Researcher: The binder covers a helical surface on a putative transcriptional regulator from Burkholderiaceae, where hydrophobic side chains lie among charged ones.

The target sequence is: METIYDDALCADDNAQKKTDDLARDIIEQIADRWSILVIDALGTRGEMRFSRLREQIGGVSQKMLTKTLRQLERDGLVSRHVHPVIPPRVDYRLTPLGKSLLEKICGIWEWAETHMTEMEAARLQFDRKESGPIQQGHAMRQPVGRFG

The starting design, a 66-residue minibinder, is: SEEEKRRVLRRGRGRSRYIARLLGNSEEVIREVDREYDFLERNISRYTVEELRREARRIQEMVRSQ

Co-folded model of the target and the binder:
């Protein structure tokens, strides 16, 4: 709470800038392949240890999974639970905030499914204009790399 | 309601297809996801909302077990 308390007391410009930065960081997190796979795995299978999670995701290096988990923990989306056994067992789980975010991400997937036909039609219409540009305007050039 | 059931199916299909692609699953797995959801949609009146949520979870587990 100390960081939040300091931000609230310091300055309006600093608080607004930190809020904007956090929003951008969250958006980038949900666009990150490894973050989504971790969130989904923990949401689907529940709490698990690092090695199990790495198996569930596949193709992720230990370094990358460690980085991903640290970022998710720093953002309050994942928590570590250390079991008091010998040797110590560490499990990862979604926090309530992480579960809330997963629900919002699922809403985006629902939106995409609902509107996929409309988006495909729009893409087709756009691509037809680009490939047959009898009426093409003066200023428009096609972007390099549009075929991703 | 039937609208709630359809929402459950849309959310589940979208999640399973997206995660399957992120996991690098074959197109056959994605087609299997679609076959499972097409079956549920054709038989939607035979399921409760809770039963459809269980089916969506089973399909998600199938995707992750690949």
């Amino acid at each position: 709470m100390e960081t939040i308390y300091d931000d609230a007391l310091c300055a309006d410009d600093n608080a607004q800038k930190k809020t904007d930065d956090l929003a951008r960081d969250i958006i980038e997190q949900i666009a990150d392949r490894w973050s989504i796979l971790v969130i989904d795995a923990l949401g689907t299978r529940g709490e698990m240890r690092f090695s199990r999670l790495r198996e569930q995701i596949g193709g992720v290096s230990q370094k990358m999974l460690t980085k991903t988990l640290r970022q998710l923990e720093r953002d309050g989306l994942v928590s570590r639970h250390v079991h008091p056994v010998i040797p110590p067992r560490v499990d990862y789980r979604l926090t309530p905030l992480g579960k809330s975010l997963l629900e919002k991400i699922c809403g985006i997937w629902e939106w995409a499914e609902t509107h996929m036909t409309e988006m495909e039609a729009a893409r087709l219409q756009f691509d037809r204009k680009e490939s047959g540009p009898i009426q093409q305007g003066h200023a428009m050039r096609q972007p390099v790399g549009r075929f991703g | 309601s039937e609208e709630e059931k359809r929402r459950v199916l849309r959310r589940g299909r979208g999640r399973s297809r997206y995660i399957a692609r992120l996991l690098g699953n074959s197109e056959e797995v994605i087609r299997e996801v679609d076959r499972e959801y097409d079956f549920l949609e054709r038989n939607i009146s035979r399921y409760t909302v809770e039963e459809l949520r269980r089916e969506a979870r089973r399909i998600q587990e199938m995707v992750r077990s690949q």

How do they fit together?

Modeller: All the structures and binding effects here come from computation rather than measurement. The binder's first helix lies across the target's Leu37, Asp40 and Trp109, while its third helix meets the target around Thr44 and Arg45. Each variant is built on the best design so far, the incumbent, and compared with it.

Researcher: Take Arg13Asn with Ile19Asn, in the first helix. Arg13 grazes the target's Glu113, and Ile19 rests against its Leu37, Asp40 and Trp109. Does this raise, lower or preserve binding?

Modeller: It lowers predicted binding, and no reliable pose emerges. A polar asparagine probably suits the hydrophobic site of Ile19 poorly, though the mutations cannot be separated.

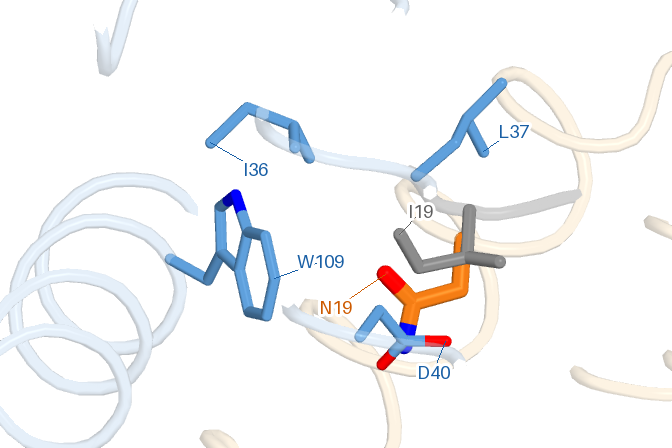
Ile19Asn, overlaid on the earlier design's pose, with the old side chain gray, the new one orange, and target residues Ile36, Leu37, Asp40 and Trp109 blue. Each close-up shows one of several predicted models, with close polar atoms joined by dashes; the text goes by what most predictions agree on, which may be fewer bonds.

Researcher: What about Gly14Ala with Arg57His? Gly14 scarcely reaches the target's Trp109 and Glu113, and Arg57, in the third helix, just brushes its Thr44. Is binding up, down or flat?

Modeller: Up, in the prediction, so both mutations are carried forward. Ala14 packs against the target's Trp109 and Glu113, and His57 lies against its Thr44, hydrogen-bonding to that backbone. The binder's Ser65 gains a hydrogen bond to target Arg45, while its Arg11 loses one to the backbone of target Glu103. Either mutation may improve the fit, and alanine also favors a helix more than glycine does.

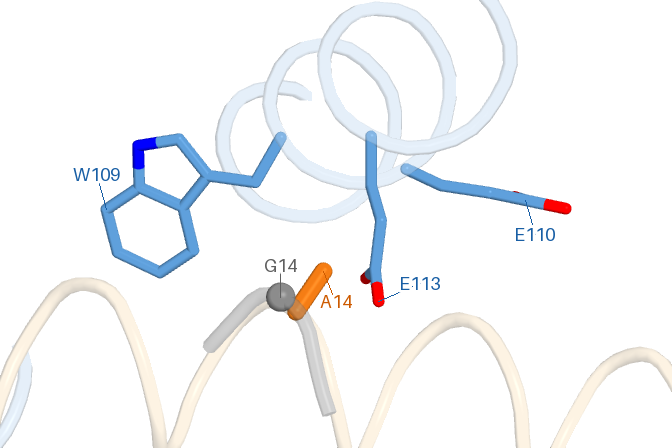
Gly14Ala beside target residues Trp109, Glu110 and Glu113.

Researcher: Judge Arg11Leu with His57Leu. Arg11 forms a salt bridge with the target's Glu110, and His57 holds its Thr44. Does binding drop?

Modeller: No, it is predicted to hold about steady, and the incumbent stays. Leu11 packs against the target's Cys106 and Glu110, while Leu57 only skims its Gly43 and Thr44. New packing may offset the lost polar contacts.

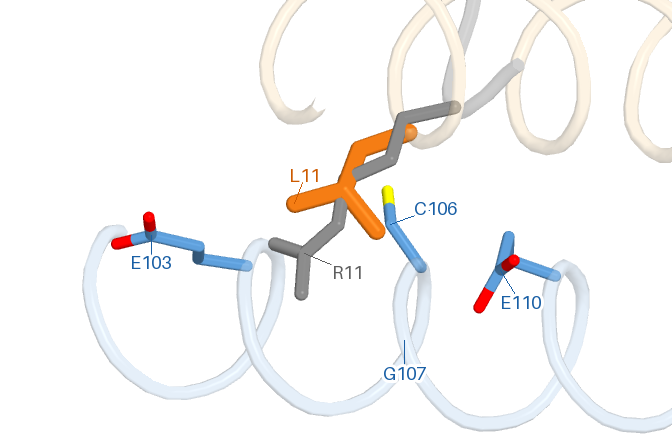
Arg11Leu beside target residues Cys106, Gly107 and Glu110.

Researcher: Consider Ala14Val with Ile19Leu. Both existing side chains sit against the target's Trp109, and Ile19 also meets its Leu37 and Asp40. Gain, loss or neutral?

Modeller: A large predicted loss, with no dependable pose. Both replacements are hydrophobic, so shape is the likelier problem: valine may crowd position 14, or leucine may branch at an awkward point for position 19.

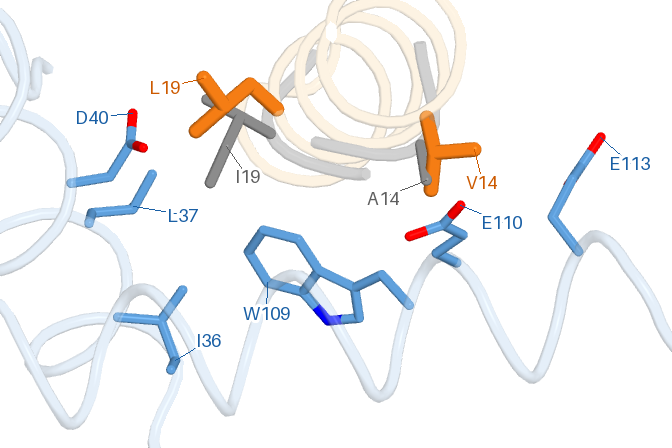
Ala14Val and Ile19Leu with target residues Leu37, Asp40, Trp109 and Glu113.

Researcher: The binder's Tyr18 leans on target Trp109, and its Leu22 on target Ile36 and Leu37. Following Tyr18Leu and Leu22Phe, how does it compare with the incumbent?

Modeller: It is expected to bind far worse, and its placement is uncertain. Losing the ring at 18 or accommodating one at 22 could be responsible.

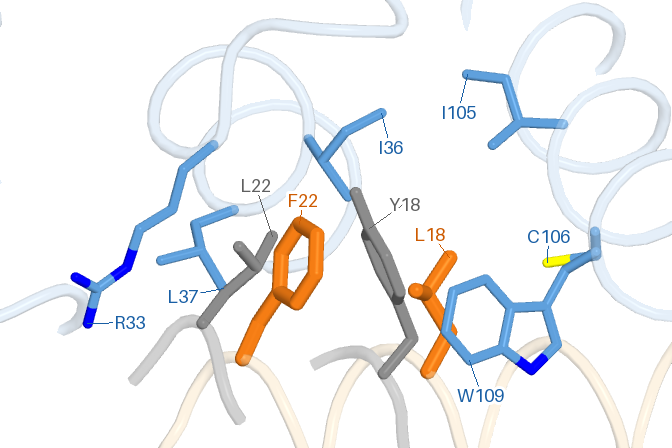
Leu22Phe and Tyr18Leu with target residues Arg33, Ile36, Leu37 and Trp109.

Researcher: Now pair Arg11Leu with Arg64Leu. Arg11 bridges to the target's Glu110. Arg64, in the third helix, bridges to its Asp40, touches its Ala41 and Thr44, and hydrogen-bonds to its Gln56 backbone. Does the pair raise, lower or preserve binding?

Modeller: It raises predicted binding greatly, and this becomes the incumbent. Leu11 meets the target's Cys106 and Glu110, and Leu64 its Thr44, Arg45 and Gln56. Covering the carbon-rich parts of these residues may be worth more than the salt bridges, whose charges must shed water. The earlier neutral result involving Arg11Leu points toward position 64, but that variant also changed His57, so the credit is unsettled.

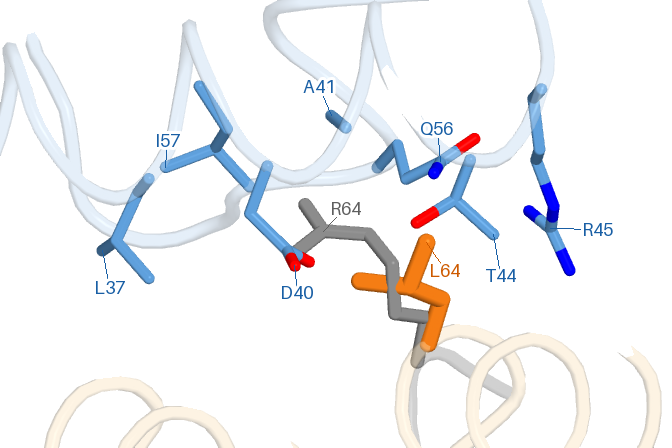
Arg64Leu among target residues Asp40, Thr44, Arg45 and Gln56.

Researcher: Next is Arg15His with Tyr18Phe. Arg15 forms a salt bridge with the target's Asp40, hydrogen-bonds to its Thr44, and lies along its Leu102, Cys106 and Trp109. Tyr18 touches that same tryptophan. Up, down or flat?

Modeller: Sharply down, as modelled. His15 hydrogen-bonds to target Asp40 but loses the salt bridge and no longer reaches target Thr44 or Leu102. Phe18 keeps the tryptophan contact and adds target Ile36, while the binder's Ile19 slips off target Leu37. The shorter, mostly uncharged histidine seems the likelier cause.

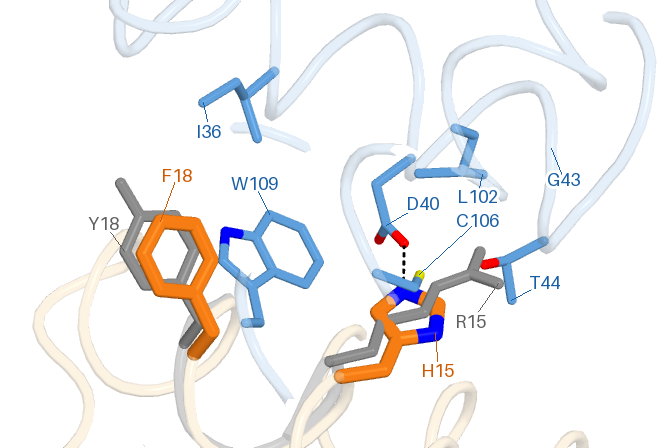
Arg15His and Tyr18Phe with target residues Asp40, Thr44, Leu102 and Trp109.

Researcher: Judge Ile19Lys with His57Tyr. Ile19 covers the target's Leu37, Asp40 and Trp109, and His57 bonds to its Thr44 backbone. Does binding drop?

Modeller: Yes, predicted binding drops steeply, leaving no trustworthy pose. Even with an aspartate nearby, burying lysine's charge among hydrophobic groups is probably costly. The tyrosine may contribute too.

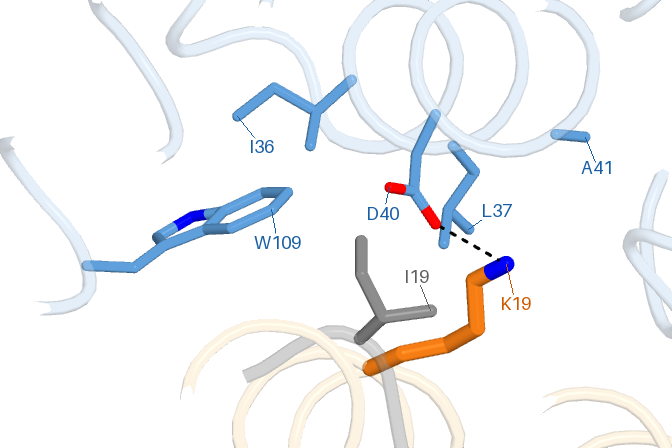
Ile19Lys among target residues Leu37, Asp40 and Trp109.

Researcher: Arg15Val with His57Ser changes the arginine paired with target Asp40 and the histidine on target Thr44. Gain, loss or neutral?

Modeller: A large computed loss, without a convincing bound arrangement. Valine has neither arginine's reach nor its charge, which could explain it, although serine may also give up packing.

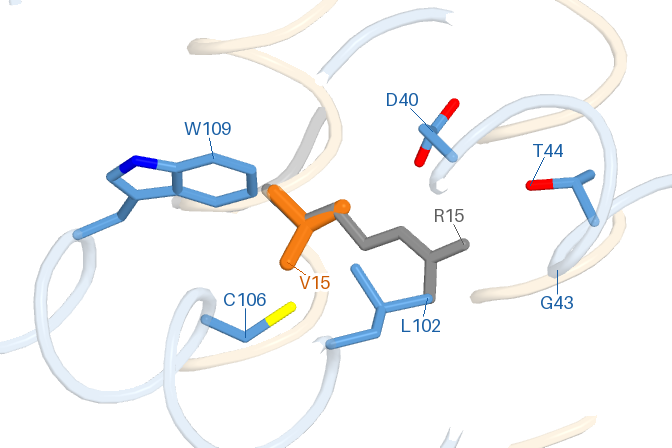
Arg15Val, overlaid on the earlier design's pose, with target residues Asp40, Thr44, Cys106 and Trp109.

Researcher: Ile19 sits against target Leu37 and Trp109, and Leu64 against target Thr44, Arg45 and Gln56. After Ile19Phe and Leu64Ile, how does the binder compare?

Modeller: It is predicted to bind far worse. Phe19 adds a contact with target Ile36, but the binder's Leu22 loses that residue and its Leu23 loses target Ile57. Ile64 no longer reaches target Gln56. The larger ring may wedge its neighbors away from the surface.

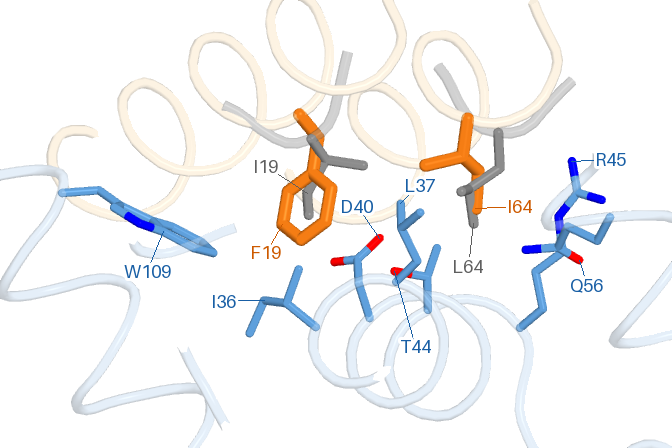
Leu64Ile and Ile19Phe with target residues Ile36, Leu37, Thr44, Gln56 and Trp109.

Researcher: Take Tyr18Trp with Leu64His, changing the ring on target Trp109 and the leucine on target Thr44, Arg45 and Gln56. Is binding raised, lowered or preserved?

Modeller: Roughly preserved, by prediction, so neither mutation is kept. Trp18 still meets the target's Trp109. His64 hydrogen-bonds to its Asp40 and packs against its Ala41 and Thr44, but the binder's Glu61 and Ser65 lose their polar links to target Arg45. These changes may cancel.

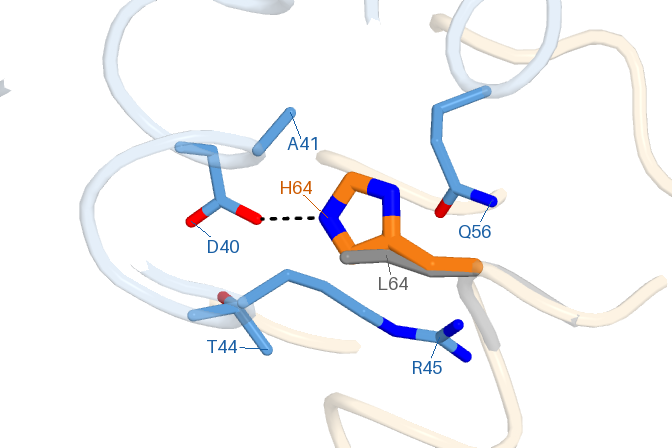
Leu64His among target residues Asp40, Ala41, Thr44 and Arg45.

Researcher: And Arg15Val with Tyr18Trp? Both existing residues touch the target's Trp109, and Arg15 also pairs with its Asp40. Up, down or flat?

Modeller: Far down in the prediction, with no credible pose. Tyr18Trp is tolerated in the previous variant, whereas both variants containing Arg15Val fare badly, which implicates the loss of arginine.

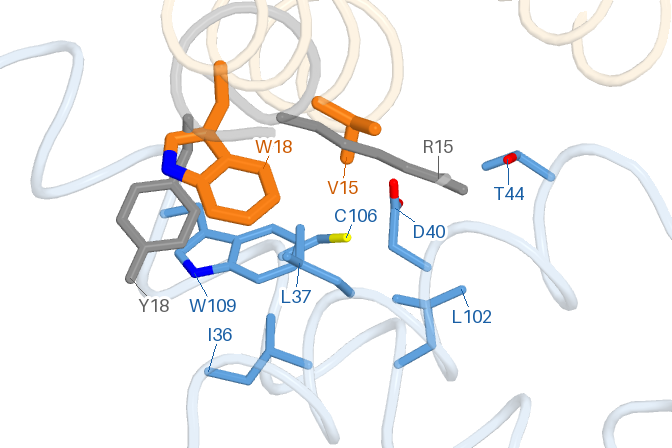
Arg15Val and Tyr18Trp with target residues Asp40, Thr44, Cys106 and Trp109.

Researcher: Judge Ile19Lys with Glu61Tyr. Ile19 occupies the patch by target Leu37 and Trp109. Glu61 touches target Thr44 and forms a salt bridge with target Arg45. Does binding drop?

Modeller: Yes, computed binding drops heavily, and the binder cannot be placed with confidence. Lysine at 19 is again a suspect, though tyrosine also removes the charge that pairs with the target's arginine.

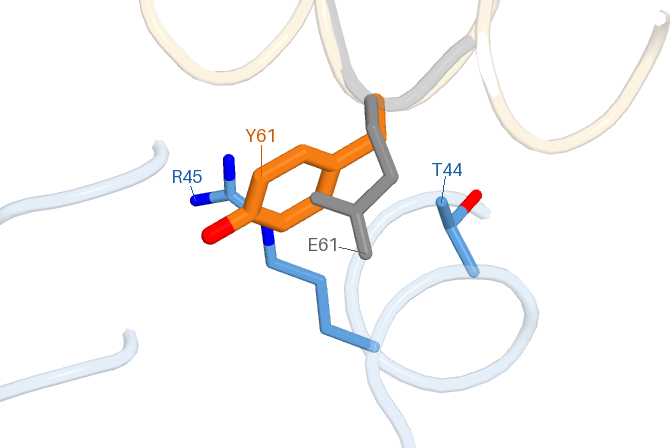
Glu61Tyr, overlaid on the earlier design's pose, beside target residues Thr44 and Arg45.

Researcher: Consider Leu23Glu with Leu64Tyr. Leu23 contacts the target's Leu37 and Ile57, and Leu64 its Thr44, Arg45 and Gln56. Gain, loss or neutral?

Modeller: A large modelled loss. Glu23 keeps the target's Leu37 and hydrogen-bonds to its Gly58 backbone, but loses its Ile57. Tyr64 hydrogen-bonds to target Asp40 and the backbone of target Ala41. Since the tyrosine appears well accommodated, putting a charge on the hydrophobic patch at 23 is the more plausible cost.

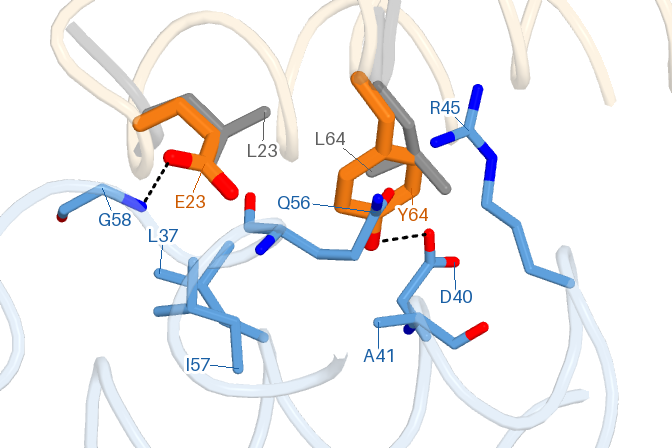
Leu64Tyr and Leu23Glu with target residues Leu37, Asp40, Ala41, Ile57 and Gly58.

Researcher: Leu11 touches target Cys106 and Glu110. Leu22 touches target Ile36 and Leu37, and its backbone hydrogen-bonds to target Arg33. Following Leu11Phe and Leu22Glu, how does the binder compare?

Modeller: It is expected to bind comparably, and the incumbent stands. Phe11 adds a contact with the target's Gly107. Glu22 gives up the target's Ile36 but forms a salt bridge with its Arg33. That partner may make a charge easier to accept at 22 than at 23.

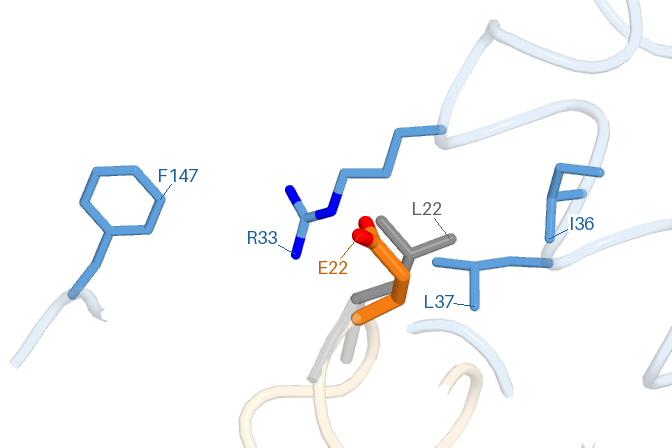
Leu22Glu beside target residues Arg33, Ile36 and Leu37.

Researcher: Take Tyr18Lys with Leu64Tyr. Tyr18 rests on the target's Trp109, and Leu64 on its Thr44, Arg45 and Gln56. Does this raise, lower or preserve binding?

Modeller: It raises predicted binding, and both mutations join the incumbent. Lys18 still lies against target Trp109. Tyr64 hydrogen-bonds to the target's Asp40 and Ala41 backbone, packing against both residues and its Thr44 and Arg45, although the binder's Ser65 loses its bond to that arginine. Tyrosine may combine broad packing with polar anchoring, while lysine can interact favorably with an aromatic ring. Neither is isolated, but the result strengthens the case against Leu23Glu earlier.

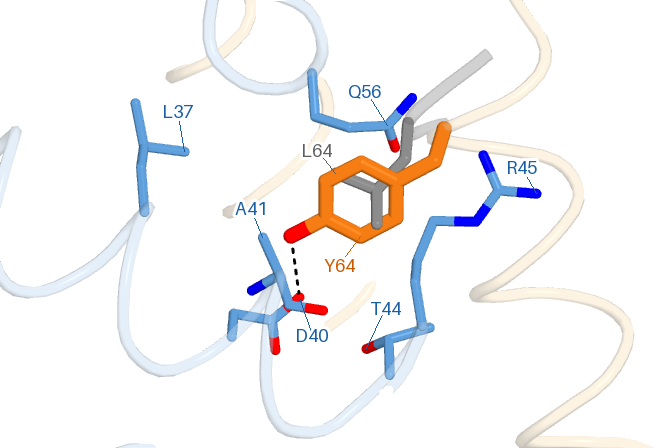
Leu64Tyr among target residues Asp40, Ala41, Thr44 and Arg45.

Researcher: What of Ala14Arg with Tyr64Asn? Ala14 now nestles against target Trp109 and Glu110, and Tyr64 has the contacts you just described. Up, down or flat?

Modeller: Steeply down, as computed, with no reliable pose to inspect. Arginine may be too large for position 14, and asparagine too short to stand in for tyrosine.

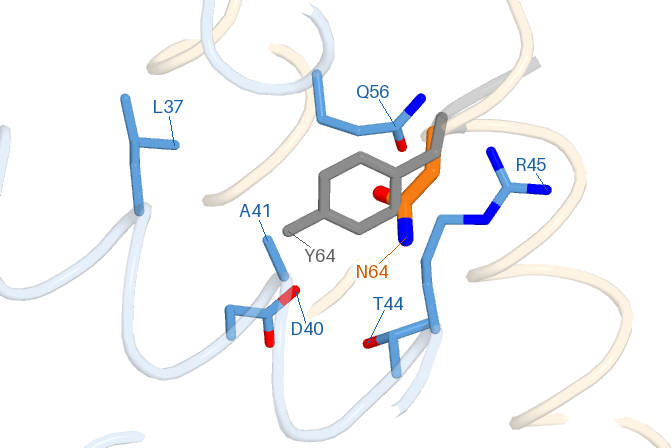
Tyr64Asn, overlaid on the earlier design's pose, with target residues Asp40, Ala41, Thr44 and Arg45.

Researcher: Judge Glu61Asp with Tyr64Ile. Glu61 pairs with the target's Arg45, and Tyr64 bonds to its Asp40 and Ala41. Does binding drop?

Modeller: Yes, a large drop is predicted, and the bound position is uncertain. Aspartate keeps the charge with less reach, and isoleucine's side chain cannot hydrogen-bond, so both could loosen the third helix's hold.

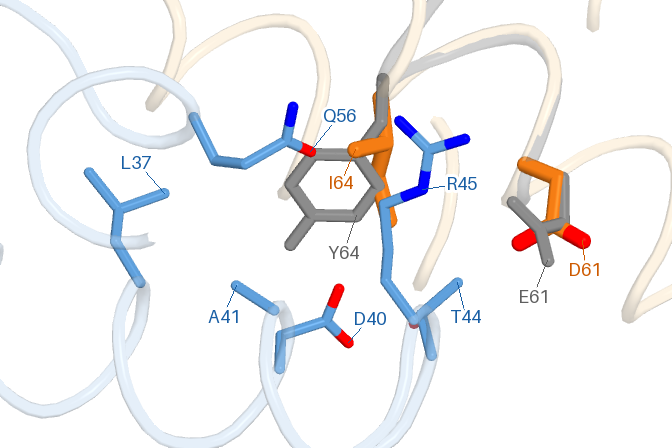
Tyr64Ile and Glu61Asp with target residues Asp40, Ala41, Thr44 and Arg45.

Researcher: Consider Arg15Gln with Lys18Arg. Arg15 bridges to target Asp40, and both existing residues lie on target Trp109. Gain, loss or neutral?

Modeller: A large predicted loss, with no well-defined pose. Position 18 keeps its charge and has accepted other side chains, so the likelier cause is glutamine's inability to form the salt bridge at 15.

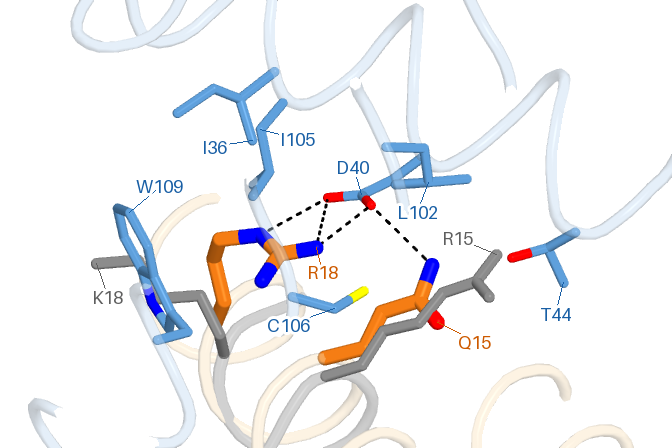
Arg15Gln and Lys18Arg with target residues Asp40, Thr44, Cys106 and Trp109.

Researcher: Which design comes out best overall?

Modeller: The one carrying Arg11Leu, Gly14Ala, Tyr18Lys, Arg57His and Arg64Tyr, the last by way of leucine. It is predicted to bind far better than the start, and its interface is modelled with confidence.

Its sequence is: SEEEKRRVLRLGRARSRKIARLLGNSEEVIREVDREYDFLERNISRYTVEELRREAHRIQEMVYSQ

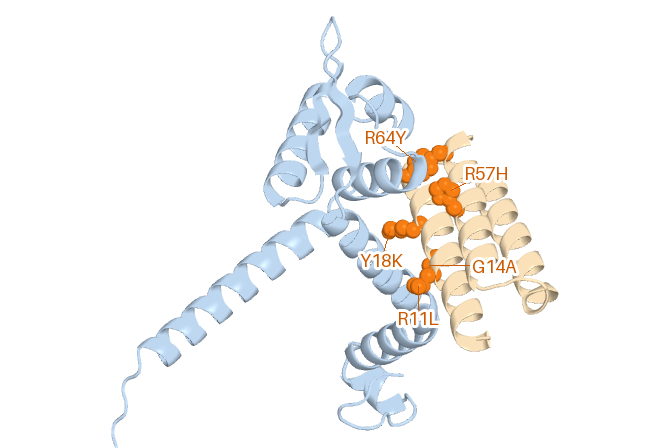
The whole final complex, with the target pale blue, the binder pale orange, and side chains that differ from the start as orange spheres.

Researcher: What does this target want from a binder?

Modeller: Because the mutations come in pairs, individual preferences are inferences. On the binder's first helix, the predictions favor arginine at 15, reaching target Asp40, and isoleucine at 19, against target Leu37 and Trp109. Every variant replacing either fares worse. They also favor a small alanine at 14 and a hydrophobic leucine at 23. Positions 11, 18 and 22 look more accommodating: leucine or phenylalanine at 11, a long or aromatic side chain at 18, and leucine at 22, or a glutamate that can reach target Arg33.

On the third helix, they favor histidine at 57 against target Thr44, glutamate at 61 paired with target Arg45, and tyrosine at 64, which both packs and hydrogen-bonds. They argue against bulk at 14, shorter side chains at 15, charge at 19 or 23, and isoleucine or asparagine at 64. Even hydrophobic replacements at 19 look risky, so shape appears to matter there as well as chemistry.